# Editing a minibinder against an ArsR-type protein

The target was an HTH arsR-type domain-containing protein from Bacillota.

Target sequence: MDNREKQKYILRAEVFKALSSPVRLAIVDYLEERERCVCEIVEYLGEKQSSVSRHLATLRNAGIVETKKEGLNIYYRLKTPCVSSFLGCIDAVIKEQHEEKDELIRSL

Starting binder sequence: HHHQQDLSEEELDELEGENMEIYADVLDEEAERLRAKGLSEAEINAMDKKYPKAQGEAIAKLAKNPDEMYEINKEVVREASAQ

Co-folded model of the target and the binder:
Amino acid sequence: MDNREKQKYILRAEVFKALSSPVRLAIVDYLEERERCVCEIVEYLGEKQSSVSRHLATLRNAGIVETKKEGLNIYYRLKTPCVSSFLGCIDAVIKEQHEEKDELIRSL
Amino acid sequence: HHHQQDLSEEELDELEGENMEIYADVLDEEAERLRAKGLSEAEINAMDKKYPKAQGEAIAKLAKNPDEMYEINKEVVREASAQ
């Protein structure tokens, strides 16, 4: 694998690293409908603002979200809305693996 | 004294990204300061509502003083806590 080809996989891996967090995946889903201010994201997640800010920084650095300022207010929105379609594929994988487990859980 | 500085759109975008991480660090430091002063976790968590505008204020000040990111964030966060 040449150096240019390695860079392609490094860039791809950085995007996946940014999505490999339950909190960051929840942020992406929450932003799917519309842009949100930090206040809304903090309230939705029930996390500390410092934690939310770090998660948003990770998503922004990976190119998944972008900011929009209105005065002193900072809003976040999805920069690449196709992430939702990708997550749909992941859900299909999870569903197939856990069909037996779903039956057990419902019997408790 | 500071001269007027005009930052490009790209430079401002980079500062905003860097500021998110410093802002988060300063929020954690402020929470520790408030704990040392005797505030409960519930009281500290209630302070979170005071900080979102401080982040925007920090970014506005950074456009004029980009080399003072940590101190600007520390100032705006402490001022918000006191309100």
């Amino acid at each position: 694998m040449d150096n240019r080809e390695k860079q392609k996989y490094i860039l791809r891996a950085e995007v996946f690293k940014a999505l490999s967090s339950p909190v960051r995946l929840a942020i992406v889903d929450y932003l799917e409908e519309r842009e949100r201010c930090v206040c809304e994201i903090v309230e939705y997640l029930g996390e500390k603002q410092s934690s939310v800010s770090r998660h948003l920084a990770t998503l922004r650095n990976a190119g998944i979200v972008e900011t929009k300022k209105e005065g002193l207010n900072i809003y976040y929105r999805l920069k690449t809305p196709c992430v939702s379609s990708f997550l749909g594929c992941i859900d299909a994988v999870i569903k197939e693996q856990h069909e037996e487990k779903d039956e057990l859980i419902r019997s408790l | 004294h500071h001269h007027q500085q005009d930052l490009s759109e790209e430079e401002l975008d980079e500062l905003e990204g860097e500021n998110m991480e410093i802002y988060a660090d300063v929020l954690d430091e402020e929470a520790e300061r408030l704990r040392a002063k005797g505030l409960s976790e519930a009281e500290i968590n209630a302070m979170d509502k005071k900080y979102p505008k401080a982040q925007g204020e920090a970014i506005a000040k950074l456009a004029k003083n980009p080399d003072e990111m940590y101190e600007i964030n520390k100032e705006v966060v402490r001022e918000a806590s006191a309100q």

Every structure and binding outcome here came from prediction, not measurement.

## The first helix along target Q49, S50 and R54

The first variant changed the binder's A to L at position 24. With this edit in place, predicted binding fell sharply. In the starting design, A24 on the first helix lay against target S50 and R54 and made a backbone hydrogen bond to R54. The variant could not be placed reliably on the target, possibly because leucine needed more room than this close approach allowed.

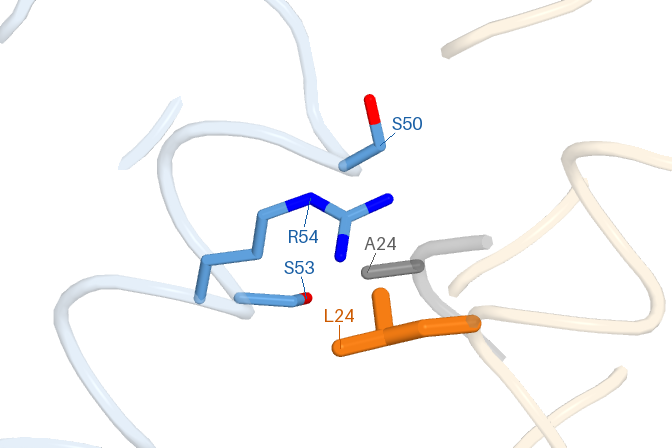
A to L at position 24, with the old side chain in gray, the new one in orange and target S50, S53 and R54 in blue. Only one of the repeated predictions is pictured each time, with dashes for its possible hydrogen bonds; the text counts only contacts that most of the models share.

Changing Y to H at position 23 and K to A at position 53 appeared to impair predicted binding. Binder Y23 had rested against target Q49 and hydrogen-bonded to it, while binder K53, on the second helix, had leaned on target L72. Both shorter replacements only grazed those partners, and backbone hydrogen bonds from binder M20 and D48 were lost too. Either edit could have been responsible.

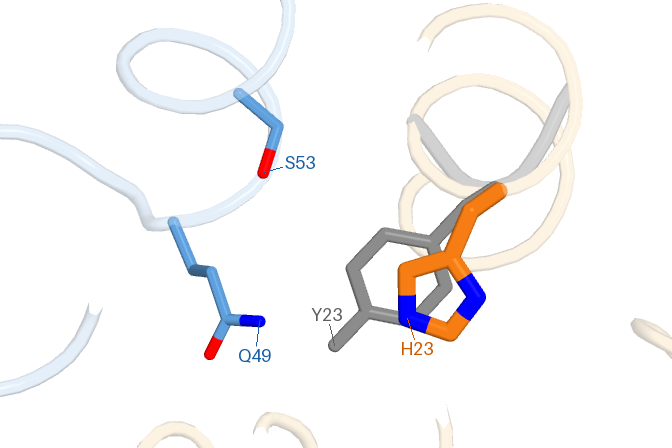
Y to H at position 23, beside target Q49 and S53.

Next to the running best, still the starting design, the variant with D to Q at position 28 was predicted to bind far worse. Binder D28 had made a hydrogen bond to target S50 and a salt bridge with target R54. No dependable bound structure emerged. Glutamine can hydrogen-bond but is neutral and longer, so the charge, the fit or both may have mattered.

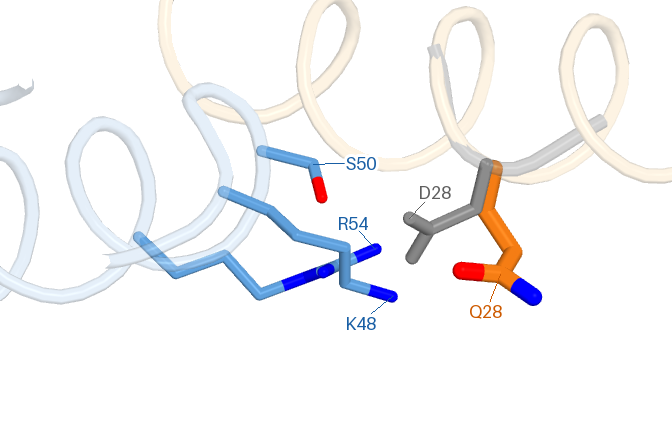
D to Q at position 28, overlaid on the earlier design's pose near target K48, S50 and R54.

With D changed to P at position 25, computed binding dropped steeply. Binder D25 had also formed a salt bridge with target R54, and the variant's position on the target was uncertain. Proline lacks both the charge and the backbone amide hydrogen that a helix uses, so it may have distorted the helix as well as removing the bridge.

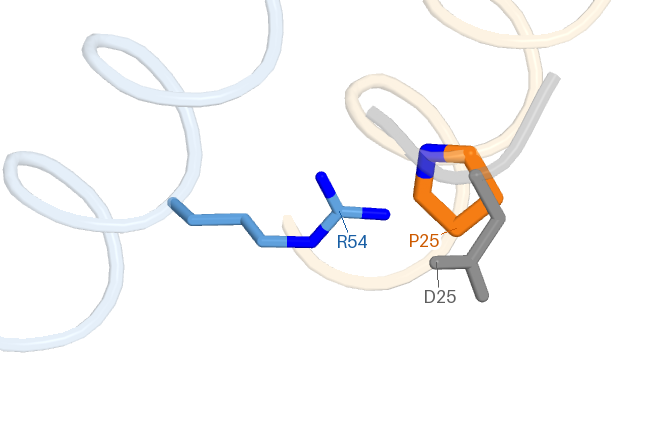
D to P at position 25, beside target R54.

Changing L to V at position 27 and P to L at position 52 appeared to weaken modelled binding severely. Binder L27 had covered target Q49 and S50, and binder P52 had sat against target C39. Valine has less reach than leucine and suits helices less well, while leucine is bulkier than proline. Without a trustworthy complex, the contacts could not show which change mattered.

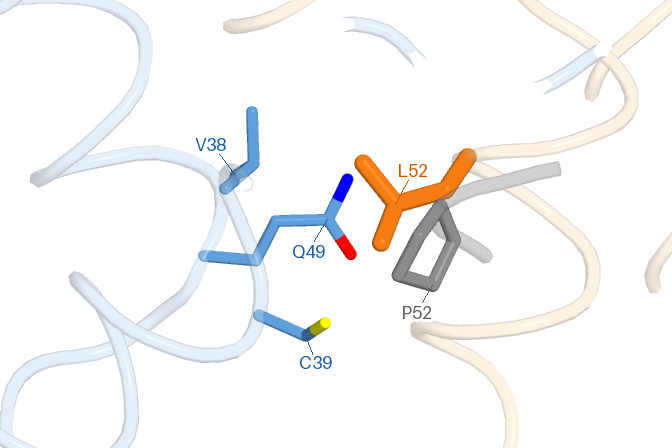
P to L at position 52, near target V38, C39 and Q49.

## The first helix around target A57 and R60

Compared with the running best, the variant with E to R at position 16 and D to E at position 28 was predicted to bind worse. Binder E16 had formed salt bridges with target R60 and K69. Arginine lost both, though it kept a hydrogen bond to target T67. Binder E28 still paired with target R54 but no longer hydrogen-bonded to target S50. A positive charge among basic neighbors and an overlong acid were both plausible causes, and new polar contacts from binder D13 and E41 evidently did not compensate.

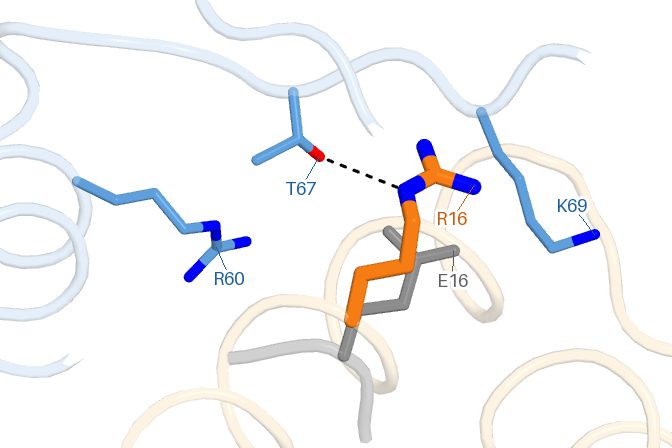
E to R at position 16, among target R60, T67 and K69.

With M changed to G at position 20, expected binding fell a long way. Binder M20 had nestled among target L56, A57, R60 and Y76, whereas glycine only skimmed target S53 and A57. Removing the side chain probably left a largely nonpolar patch unfilled, and glycine's flexibility may also have loosened the helix.

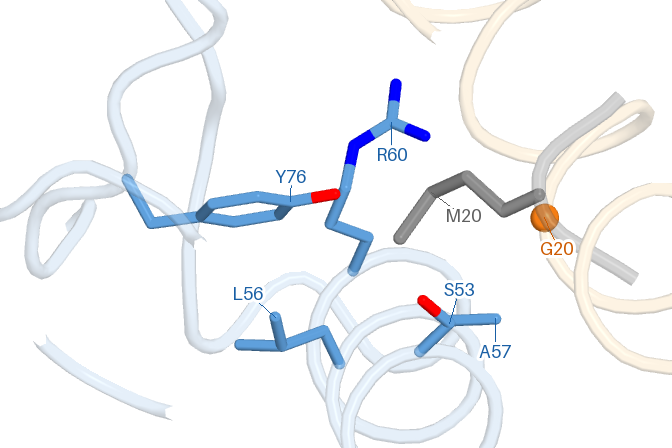
M to G at position 20, with target S53, L56, A57, R60 and Y76.

Changing D to E at position 13 and A to F at position 24 appeared to impair predicted binding greatly. Binder D13 had held target R60 through a salt bridge and a backbone hydrogen bond, but the variant gave no reliable arrangement to compare. Since glutamate kept the charge and leucine alone had fared badly at position 24, crowding by phenylalanine was the likelier, though unproven, cause.

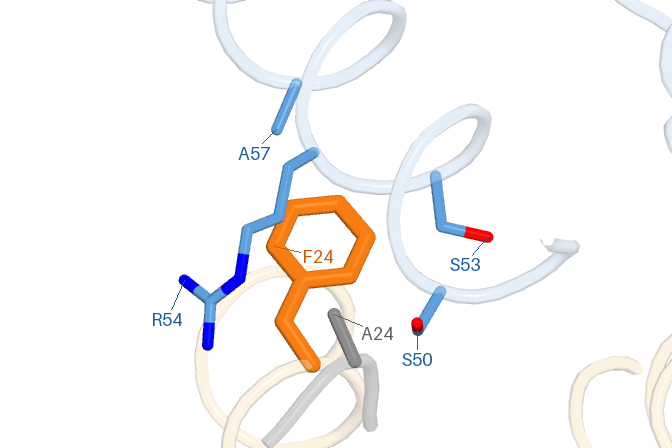
A to F at position 24, near target S50, S53, R54 and A57.

Against the running best, the variant with D to Y at position 13 and M to S at position 20 bound worse in the prediction. Binder Y13 kept the backbone hydrogen bond to target R60 and traded the salt bridge for packing against target R60 and E66. Binder S20 made only faint contact with target S53, A57 and Y76. As with glycine, a small residue seemed to underfill this patch, although the lost bridge could also have contributed.

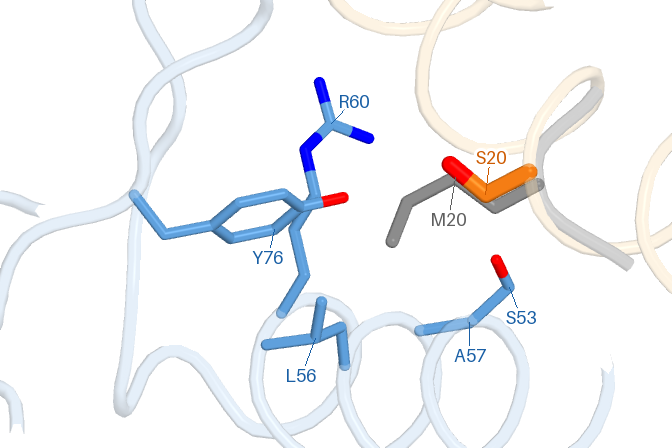
M to S at position 20, with target S53, L56, A57, R60 and Y76.

## The second helix beside target Q49, K69 and L72

With D changed to K at position 48 and P to M at position 52, predicted binding fell heavily. Binder D48 had made backbone-mediated hydrogen bonds with target Q49, and binder P52 had touched target C39. The variant had no convincing placement. The new lysine might have been repelled by the target's own K48, or methionine might have fitted poorly where proline had been.

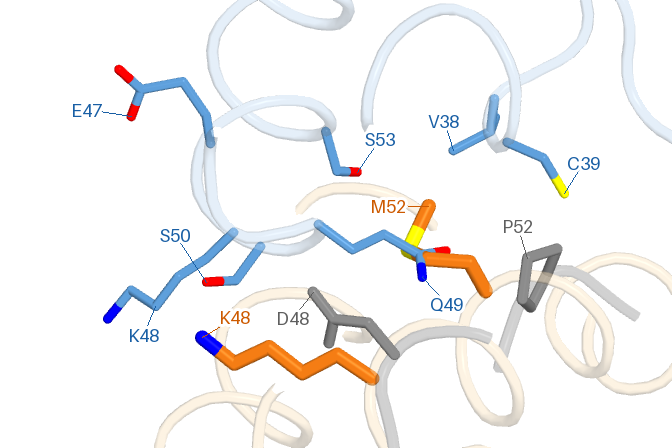
D to K at position 48 and P to M at position 52, overlaid on the earlier design's pose near target V38, C39, K48 and Q49.

Changing A to D at position 60 appeared to improve predicted binding. The alanine had made no lasting contact with the target, whereas aspartate formed a salt bridge with target K69. Binder E16 lost its own bridge to that lysine, suggesting that the second helix offered a better place from which to pair with it. This variant became the running best.

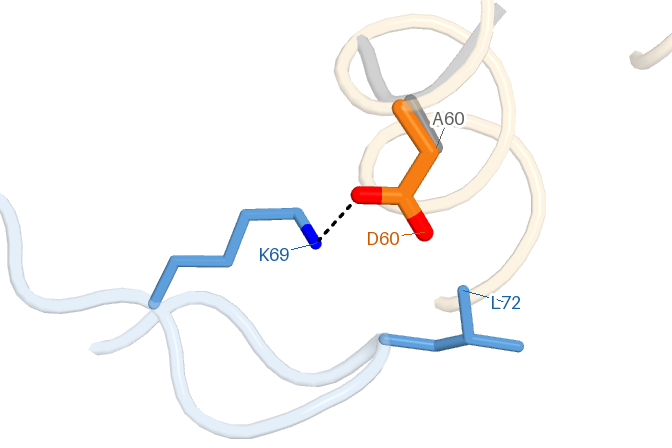
A to D at position 60, beside target K69 and L72.

Next to that running best, the variant adding L to K at position 39 and D to Q at position 48 was predicted to bind better. Binder position 39, in a loop, had no persistent target contact before or after, and binder Q48 kept the same hydrogen bonds with target Q49. The contacts therefore did not explain the gain, and neither edit could take sole credit. Both were carried forward.

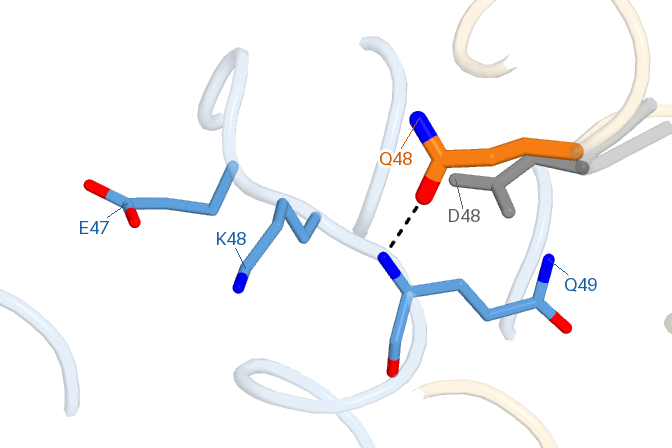
D to Q at position 48, near target E47, K48 and Q49.

With K changed to F at position 53, modelled binding fell. Phenylalanine still lay against target L72, but binder Q48 lost a backbone hydrogen bond to target Q49, and binder P52 lost its contact with that same residue. The rigid ring may have shifted the second helix, a reminder that a nonpolar partner does not always favor a more hydrophobic side chain.

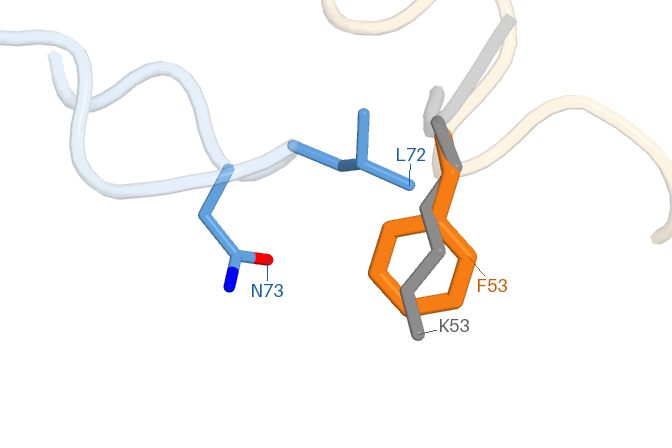
K to F at position 53, beside target L72 and N73.

## The first helix beside target R60 and T67

Changing E to I at position 16 appeared to strengthen predicted binding. By this stage binder E16 had no salt bridges left, only a hydrogen bond to target T67. Isoleucine instead fitted against target T67 and I74, both on strands. Binder D13 gained hydrogen bonds to target T67 and binder E14 gained a salt bridge with target R60, although binder M20 and I59 gave up some contacts. Nonpolar packing probably served this spot better than an unpaired charge, and the edit joined the running best.

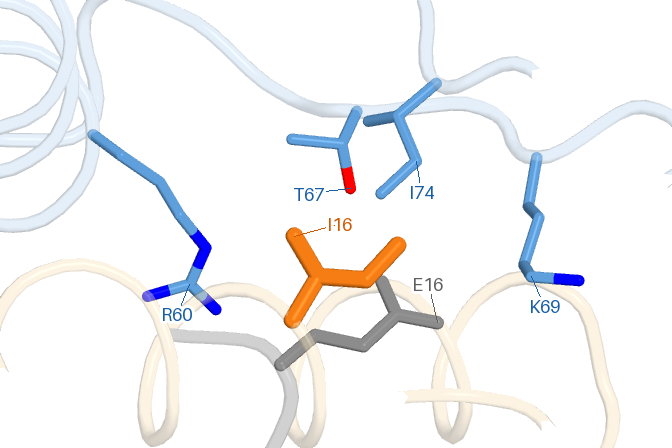
E to I at position 16, among target R60, T67, K69 and I74.

Relative to the running best, the variant with D to N at position 13 and A to V at position 24 was computed to bind far worse. Binder N13 kept the hydrogen bonds but lost the salt bridge with target R60. Binder V24 touched target S53 in place of S50 and stayed against target R54 without the backbone hydrogen bond. Binder E14, Q48 and Q55 also lost polar contacts. Extra bulk at position 24 may again have displaced the helix, but its effect could not be separated from the lost charge.

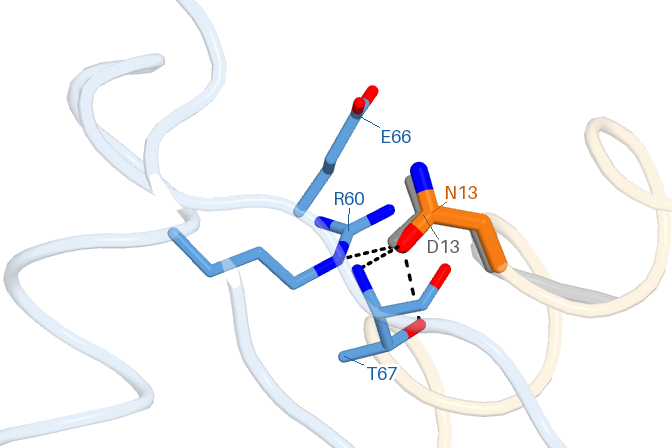
D to N at position 13, near target R60, E66 and T67.

With E changed to K at position 14, predicted binding stayed roughly level. The salt bridge with target R60 gave way to a glancing contact, while binder M20 regained a backbone hydrogen bond to target S53. The bridge seemed dispensable, perhaps because binder D13 already paired with that arginine. The edit was not kept.

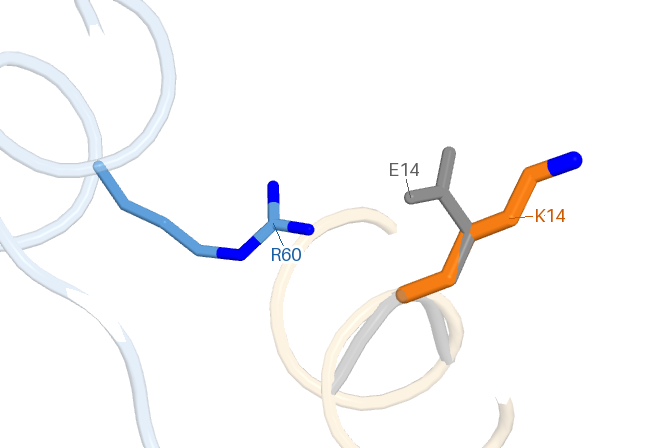
E to K at position 14, beside target R60.

Changing E to D at position 14 and L to I at position 27 appeared to have little effect on predicted binding. Binder D14 preserved the salt bridge with target R60, and binder I27 still covered target Q49 and S50, though binder Q48 lost a hydrogen bond to the target's backbone. Similar side chains apparently did similar work, and the running best was unchanged.

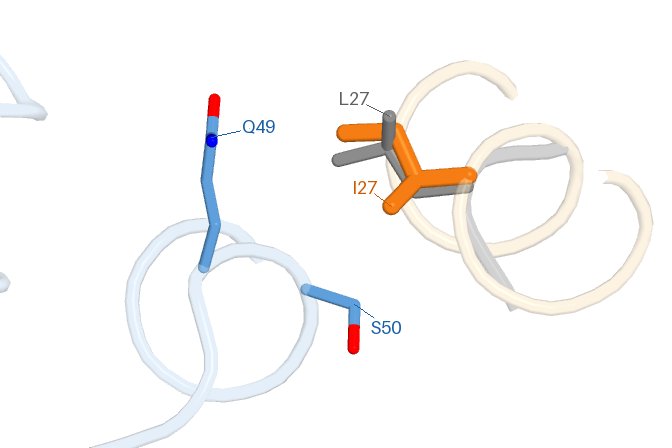
L to I at position 27, beside target Q49 and S50.

## The whole interface

The best design overall carried E to I at position 16, L to K at position 39, D to Q at position 48 and A to D at position 60. It was predicted to bind far better than the start, with a confidently modelled interface.

Final binder sequence: HHHQQDLSEEELDELIGENMEIYADVLDEEAERLRAKGKSEAEINAMQKKYPKAQGEAIDKLAKNPDEMYEINKEVVREASAQ

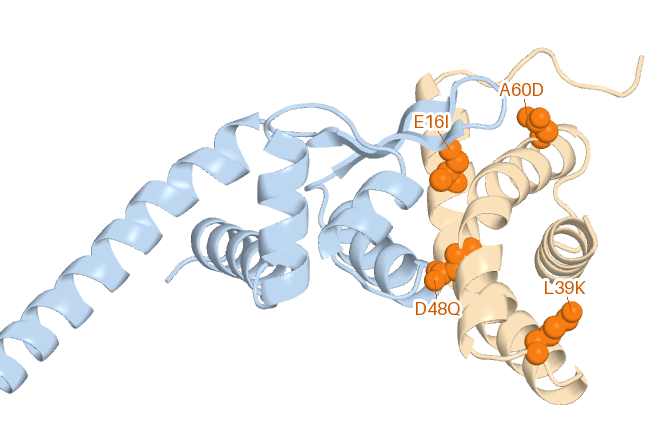
The final complex, with the target in pale blue, the binder in pale orange and side chains that differ from the start as orange spheres.

The predictions favored acidic binder residues facing the target's basic ones: D25 and D28 at target R54, D60 at target K69 and, less certainly, D13 at target R60. They also favored nonpolar packing, with binder I16 against target T67 and I74, binder M20 among target L56, A57 and Y76, and a small alanine at binder position 24. Binder Y23, L27, Q48 and P52 surrounded target Q49, though none was edited alone. Lysine remained the preferred residue at binder position 53, while position 14 tolerated either charge.

The predictions disfavored bulk at binder position 24, a tiny residue at 20, proline at 25, glutamine at 28 and phenylalanine at 53. Positive charges at 16 or 48 and larger residues at 52 also looked worth avoiding, although that evidence came only from paired edits.